User: What is the target, and where does the binder sit?

Advisor: It is a carboxymuconolactone decarboxylase family protein from Micrococcaceae, possibly just one domain. The binder, a nanobody, sits against several helices and neighbouring loops. All structures and outcomes here are computed, with no experimental confirmation.

User: The target sequence is: MSAGDHFYLDKADPGSWRALNGLARKVAAAAEDAGLSRALVELLNIRVSQLNGCAYCLDLHTGYAVEAGVSAQKLAVLPAWRETELFDDLERAALAIGESVALLPDEETRLAELAVARAELTDEQYSALQWTAVAINAFNRVSVLSRHRVRPRAAAPEGHPPGEPAAEEPAPDAPRTPSTVAGGTA

The starting nanobody, numbered sequentially rather than by an antibody scheme, is: QVQLVESGGGLVQAGGSLRLSCAASGFLSIYSDHAWYRQAPGKEREWVAAINTYTGFTRYADSVKGRFTISRDNAKNTVYLQMNSLKPEDTAVYYCNVREHGANPGSENYWGQGTQVTVSA

Here is the predicted structure of the unmutated complex.
């Protein structure tokens, strides 16, 4: 393992990274316009990230899901969602689409599973969920190939916003002897 | 690379209103958190409000809940802080902050130059 040879795909080609982020903005807007909740979208993002083994994306999107009100119970059983009735029909449709896009099973299986999912959705919802799955797959691969880190969280006082430094590190320009600790919240 | 420019500060009487703007230029990841901080003379900089521009969720410090509203105009890449029912203790330099998620070393934390808000009794 070479410490001095860490290659970041997103840094190596900022133009491609910008384009991927632009796609994700369009996809997020389409999902919102279709009436899909943030919680639903994040369940799909997490499930695809589990399938692709993207630790960075799991950490990021699990944080978003919690903020959106997804219970710890749902998150814990998400990999086995087919084995429980905790997920409603819309959630199950989103998860089936996410798995289908991530795994690309044989055509017969894919068509059968997507037909069931599509029955729960408008055309706009179906399109947005498929595009969401495509986008998260791309982000997963950039992060895995770049070996993006999951930073351990420092303990923080309650009430700090997302992205605020940990309690032992006040805002960057604090007048007292400030302590700069790399870290953040999603 | 990313530059943040605040505007909209000024002098206002207690009970009045101001709207601060933070215009971002340059590229930001879709996974960016935007926030307002403030620093009164002789005090530490304190967090005021934040918006997650991907999820749309907002959060507020207890001292400003119900009086301040943070919002974003995606078309203008601008975040706003609407400040109503202003009090003398809201007097401070207000700073815009953006944090990109830390996917690699050097997670970026961008600050604006600050804009003065003065609330007279």
């Amino acid at each position: 393992m070479s410490a001095g040879d860490h290659f970041y795909l997103d840094k190596a080609d900022p133009g491609s990274w910008r384009a991927l982020n632009g796609l994700a903005r369009k996809v997020a807007a389409a999902a919102e316009d279709a009436g899909l909740s943030r919680a639903l979208v994040e369940l799909l993002n997490i499930r695809v990230s589990q399938l692709n083994g993207c630790a960075y994306c799991l950490d990021l999107h699990t944080g978003y899901a919690v903020e959106a009100g997804v219970s710890a119970q749902k998150l814990a059983v998400l990999p086995a969602w087919r084995e429980t009735e905790l997920f409603d029909d819309l959630e199950r449709a989103a998860l089936a689409i996410g798995e289908s896009v991530a795994l690309l099973p044989d055509e017969e299986t894919r068509l059968a599973e997507l037909a069931v999912a599509r029955a729960e959705l408008t055309d706009e919802q179906y399109s947005a969920l498929q595009w969401t799955a495509v986008a998260i797959n791309a982000f997963n691969r950039v992060s895995v190939l770049s070996r993006h880190r999951v930073r351990p969280r420092a303990a923080a006082p309650e009430g700090h916003p997302p992205g605020e430094p940990a309690a032992e590190e006040p805002a960057p320009d604090a007048p007292r002897t400030p302590s700069t600790v790399a870290g953040g919240t999603a | 690379q990313v530059q943040l420019v605040e505007s909209g500060g000024g002098l206002v009487q207690a009970g009045g209103s101001l709207r601060l703007s933070c215009a971002a230029s340059g590229f930001l990841s879709i996974y960016s958190d935007h926030a307002w901080y403030r620093q009164a003379p002789g005090k530490e900089r304190e967090w005021v409000a934040a918006i997650n521009t991907y999820t749309g969720f907002t959060r507020y410090a207890d001292s400003v809940k119900g009086r301040f509203t943070i919002s974003r105009d995606n078309a203008k890449n601008t975040v706003y802080l609407q400040m109503n029912s202003l009090k003398p203790e809201d007097t401070a330099v207000y700073y815009c902050n953006v944090r990109e998620h830390g996917a690699n070393p050097g997670s970026e934390n961008y600050w604006g130059q600050g804009t003065q808000v003065t609330v007279s009794a």

Binder Ile30 in CDR1 contacts target Asn21, Ala24 and Arg25; Asn104 in CDR3 meets target Tyr8, Asp10 and Lys11. How would p.Ile30Val with p.Asn104Glu change engagement?

Advisor: Predicted engagement strengthens, making this mutant the running best. Val30 keeps the same partners, while Glu104 forms salt bridges with target Arg149 and Arg151. Charge pairing may help, but the pose shifts and neither replacement is isolated.

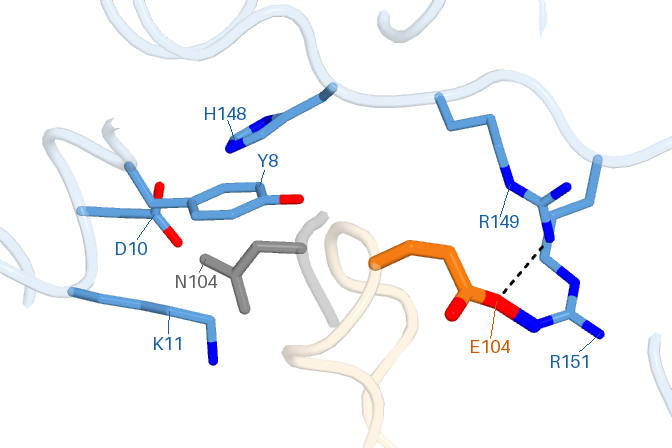
Binder p.Asn104Glu near target Lys11, Arg149 and Arg151, with the old side chain gray, the new orange and target residues blue. Only one of the repeated predictions is pictured each time, with dashes for its possible hydrogen bonds; the description keeps to bonds found in a majority of the models.

User: Binder Asn52 in CDR2 rests on target Tyr64; Pro105 in CDR3 has no stable partner. Is binding lost with p.Asn52Leu and p.Pro105Asp?

Advisor: Predicted binding declines, so both are dropped. Leu52 meets target Glu67, and Asp105 pairs with target Arg149 and Arg151. Binder Ser29 loses its backbone hydrogen bond to target Arg25, so displacement may outweigh the new salt bridges.

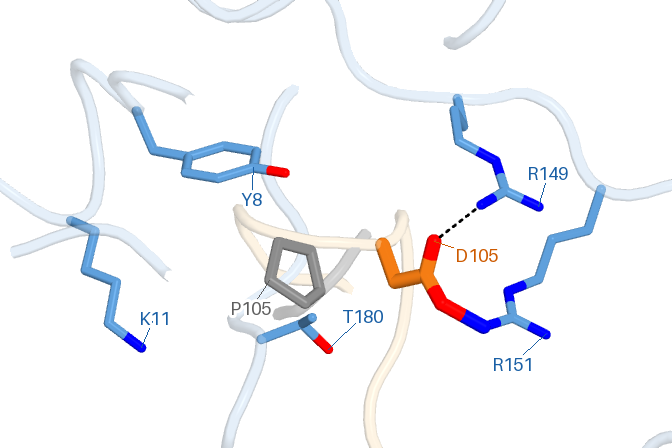
Binder p.Pro105Asp near target Arg149 and Arg151.

User: Binder Tyr54 in CDR2 hydrogen-bonds to target Arg38 and Asn45 and lies against Ala28, His61 and Tyr64. Binder Arg99 in CDR3 touches target Pro165. Explain briefly how p.Tyr54Phe with p.Arg99His changes binding.

Advisor: It erodes modelled binding. Phe54 moves to target Ala24, Arg25 and Ala28 without those hydrogen bonds, and His99 finds no lasting contact. Losing the tyrosine hydroxyl plausibly contributes.

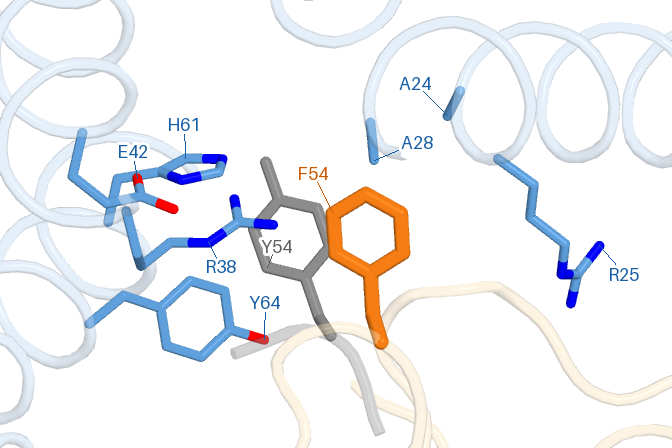
Binder p.Tyr54Phe among target Ala24, Arg25, Ala28 and Arg38.

User: Binder Glu104 pairs with target Arg149 and Arg151, and Asn109 in CDR3 hydrogen-bonds to target Glu169. How would p.Glu104Asp with p.Asn109Asp change engagement?

Advisor: Predicted engagement is about unchanged, and the running best stays. Asp104 only grazes target Lys11, and Asp109 has no steady partner, suggesting that the lost contacts are dispensable.

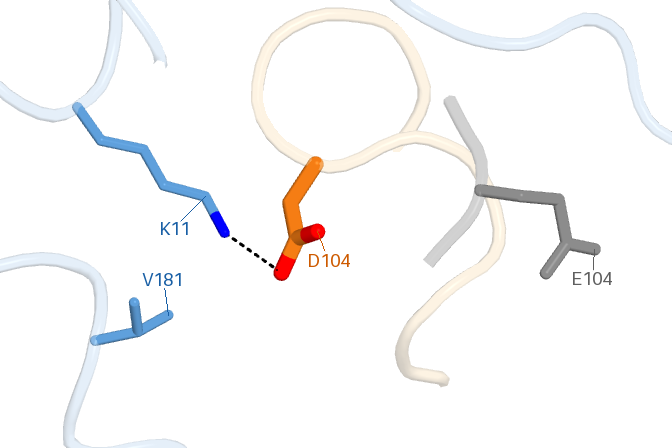
Binder p.Glu104Asp near target Lys11 and Val181, with the old binder overlaid on the new pose.

User: In CDR2, binder Thr55 rests on target Arg38 and Tyr64, while Arg59 pairs with target Glu67 and touches Pro161 and Pro162. Is binding lost with p.Thr55Ser and p.Arg59Tyr?

Advisor: Predicted binding falls sharply. Both new residues hydrogen-bond to target Glu67, which probably cannot make up for the lost salt bridge and threonine packing.

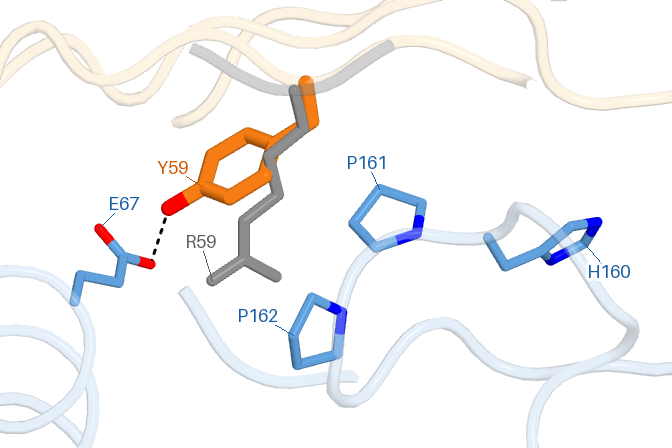
Binder p.Arg59Tyr near target Glu67, Pro161 and Pro162.

User: Binder Asp33 in CDR1 has no regular partner, while Thr55 sits against target Arg38 and Tyr64. Explain briefly how p.Asp33Asn with p.Thr55Glu changes binding.

Advisor: It severely erodes predicted binding, and no reliable pose emerges. A longer, acidic side chain might fit poorly near target Glu67, but either replacement could be responsible.

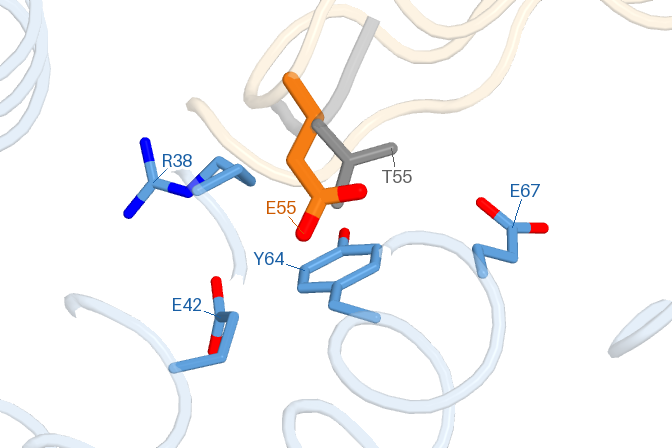
Binder p.Thr55Glu near target Arg38, Glu42, Tyr64 and Glu67.

User: Binder Phe57 in CDR2 covers target Arg38, Glu67 and Ala68, and Arg59 pairs with that glutamate. How would p.Phe57His with p.Arg59Tyr change engagement?

Advisor: Modelled engagement weakens greatly. His57 retains only target Glu67, Tyr59 trades the salt bridge for a hydrogen bond, and binder Tyr54 loses its bond to target Asn45. The disruption appears to spread along CDR2.

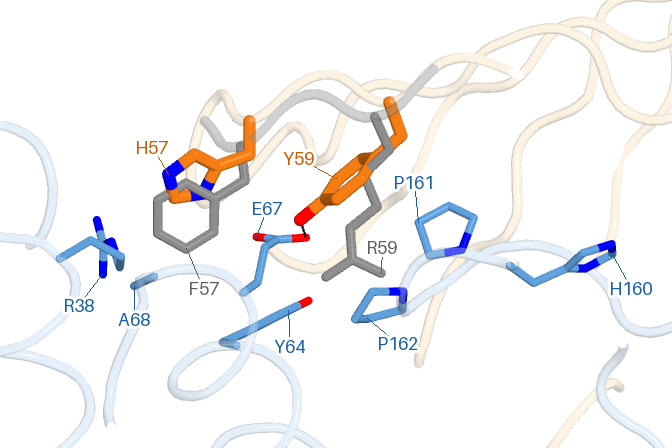
Binder p.Phe57His and p.Arg59Tyr near target Arg38, Glu67 and Ala68.

User: Binder Tyr54 bonds to target Arg38 and Asn45, and Arg59 to target Glu67. Is binding lost with p.Tyr54Arg and p.Arg59Tyr?

Advisor: Predicted binding drops steeply, leaving no trustworthy pose. Arg54 might be repelled by target Arg38. Every mutant with Tyr59 so far fares much worse, though always with a second replacement.

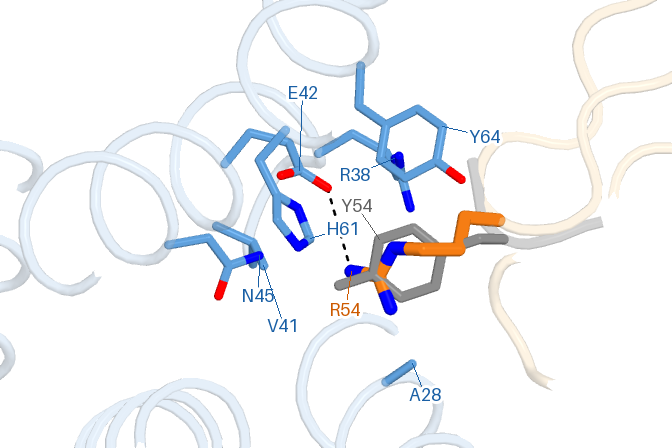
Binder p.Tyr54Arg among target Arg38, Asn45, His61 and Tyr64.

User: Binder Val30 contacts target Ala24 and Arg25, and its backbone bonds to target Asn21. The backbone of Gly102 in CDR3 bonds to target Tyr56. Explain briefly how p.Val30Pro with p.Gly102Phe changes binding.

Advisor: It badly erodes computed binding, and the pose is uncertain. Proline lacks a backbone amide hydrogen and phenylalanine adds bulk, so either might disturb those bonds.

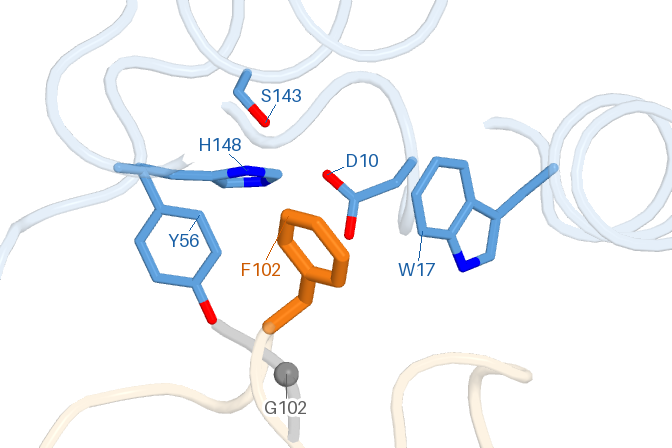
Binder p.Gly102Phe near target Trp17, Tyr56 and His148.

User: In CDR1, binder Ser29 hydrogen-bonds to target Asn21 and Arg25, while Ser32 has no steady contact. Binder Ala103 in CDR3 touches target His148. How would p.Ser29Thr, p.Ser32Asn and p.Ala103Ser change engagement?

Advisor: Predicted engagement strengthens, and all three enter the running best. Thr29 keeps the backbone bond to target Arg25 and lies against Trp17 and Asn21. Asn32 brushes target Arg25, Ser103 makes a backbone bond to target Tyr56, and binder His101 gains a bond to target Tyr64. Threonine's extra methyl may suit the tryptophan, but credit cannot be divided.

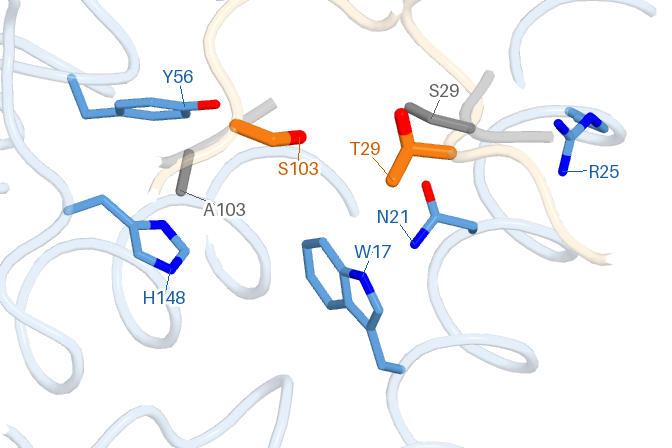
Binder p.Ser29Thr and p.Ala103Ser near target Trp17, Asn21 and Tyr56.

User: Binder Tyr31 in CDR1 nestles among target Leu60, His61, Tyr64 and Phe139; Arg99 skims the target loop around Glu164. Is binding lost with p.Tyr31Asn and p.Arg99Glu?

Advisor: Predicted binding declines. Asn31 keeps only target Tyr64, now with a hydrogen bond, and Glu99 makes just glancing contact. A small amide probably cannot fill this largely hydrophobic patch as a ring does.

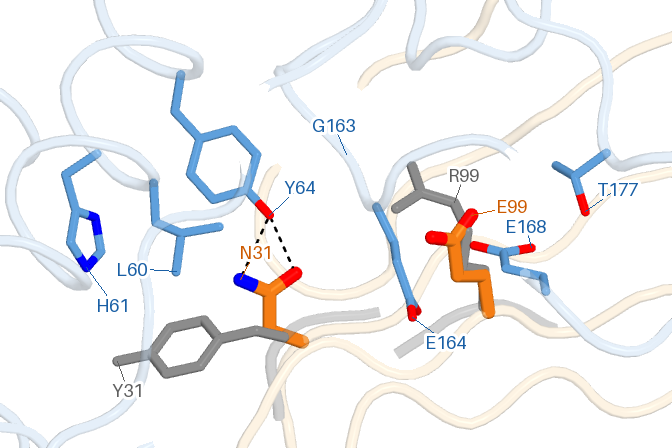
Binder p.Tyr31Asn and p.Arg99Glu near target Leu60, Tyr64 and Glu164.

User: Binder Gly102 bonds to target Tyr56 through its backbone, and Asn109 now has no stable partner. Explain briefly how p.Gly102Ile with p.Asn109Asp changes binding.

Advisor: It leaves modelled binding roughly as is, and neither is kept. Ile102 only grazes target Tyr56, and Asp109 stays unengaged. Glycine therefore seems not to be essential here.

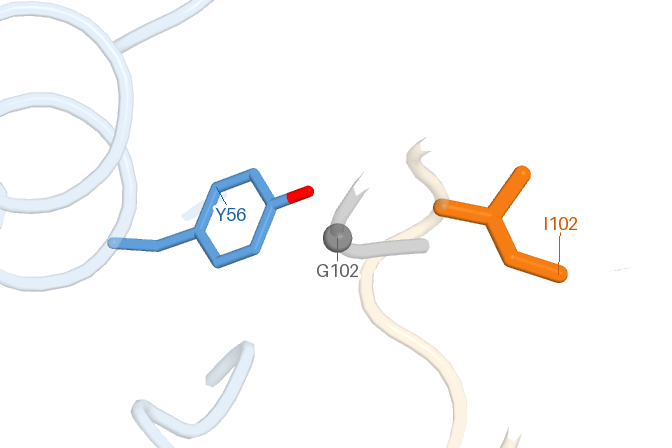
Binder p.Gly102Ile beside target Tyr56.

User: Binder Tyr54 bonds to target Arg38 and touches His61 and Tyr64; Thr55 also meets that arginine and tyrosine. How would p.Tyr54Trp with p.Thr55Asp change engagement?

Advisor: Predicted engagement weakens greatly. Trp54 bonds to target Glu42 but loses the Arg38 bonds and His61 contact. Asp55 pairs with target Arg38 yet lies near target Glu67, where repulsion may offset the gain.

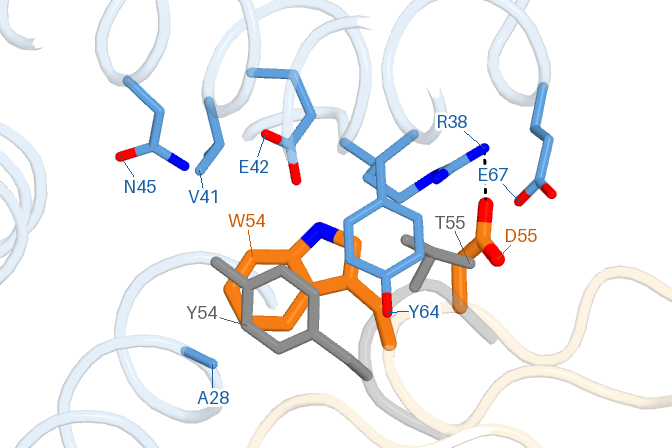
Binder p.Tyr54Trp and p.Thr55Asp near target Arg38, Glu42 and Glu67.

User: Binder Thr55 contacts target Arg38 and Tyr64, Arg59 now skims target Pro161 and Pro162, and His101 in CDR3 bonds to target Tyr64. Is binding lost with p.Thr55Tyr, p.Arg59Asn and p.His101Leu?

Advisor: Predicted binding falls heavily, with no dependable pose to explain why. Every mutant altering Thr55 so far fares much worse, hinting at a tight fit there.

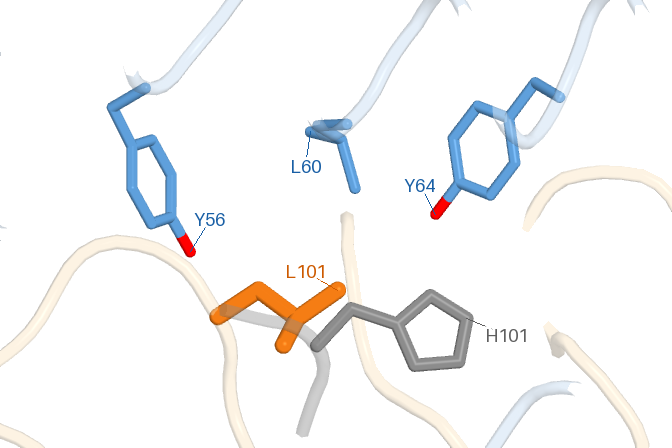
Binder p.His101Leu near target Tyr56, Leu60 and Tyr64.

User: Binder His101 rests on and bonds to target Tyr64, while Pro105 lacks a steady partner. Explain briefly how p.His101Lys with p.Pro105Gly changes binding.

Advisor: It boosts predicted binding, and both join the running best. Lys101 lies along target Tyr56 and pairs with Asp59, despite the like charge of target Arg153 nearby. Gly105 brushes target Arg149 and Arg151, and binder Phe57 regains target Arg38 and Ala68. The salt bridge, a more flexible loop or both may help.

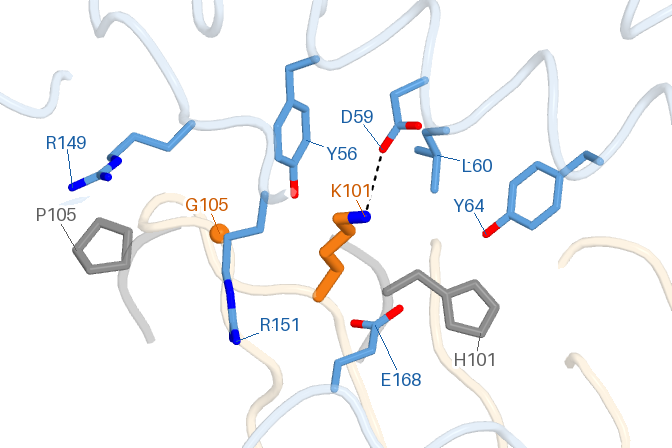
Binder p.His101Lys and p.Pro105Gly near target Tyr56, Asp59, Arg149 and Arg151.

User: Which design is best overall, and what does this target want?

Advisor: That last mutant, with a confidently modelled interface and far better predicted binding than the start: QVQLVESGGGLVQAGGSLRLSCAASGFLTVYNDHAWYRQAPGKEREWVAAINTYTGFTRYADSVKGRFTISRDNAKNTVYLQMNSLKPEDTAVYYCNVREKGSEGGSENYWGQGTQVTVSA

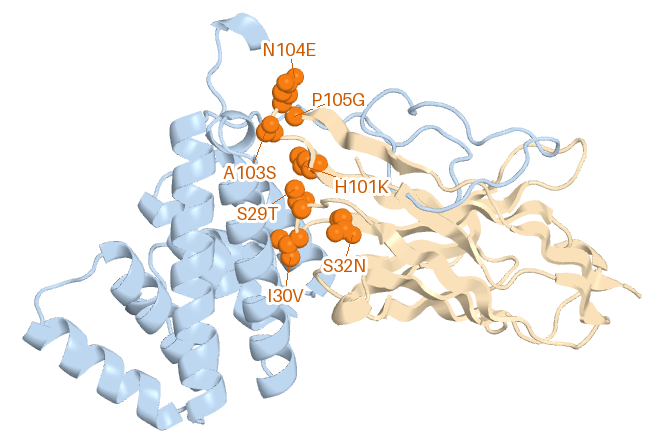
The final complex, target pale blue and binder pale orange, with side chains that differ from the start as orange spheres.

It carries p.Ser29Thr, p.Ile30Val, p.Ser32Asn, p.His101Lys, p.Ala103Ser, p.Asn104Glu and p.Pro105Gly. Since replacements always come in groups, individual preferences are inferences.

In CDR1, the predictions favor binder Phe27 and compact Thr29 and Val30 along the target helix from Trp17 to Arg25, with backbone bonds intact, and aromatic Tyr31 against target Leu60, His61, Tyr64 and Phe139.

In CDR2, they favor the starting residues: binder Tyr54 bonding to target Arg38, Glu42 and Asn45, small Thr55 and aromatic Phe57 against target Arg38, and positive Arg59 opposite target Glu67.

CDR3 appears more adaptable, favoring positive Lys101 by target Asp59, polar Ser103 by target Asp10, acidic Glu104, which ends up paired with target Lys11, and flexible Gly105.

The predictions argue against shrinking binder Tyr31, replacing Tyr54, Thr55 or Arg59, and adding salt bridges at the expense of established contacts on the target's helices.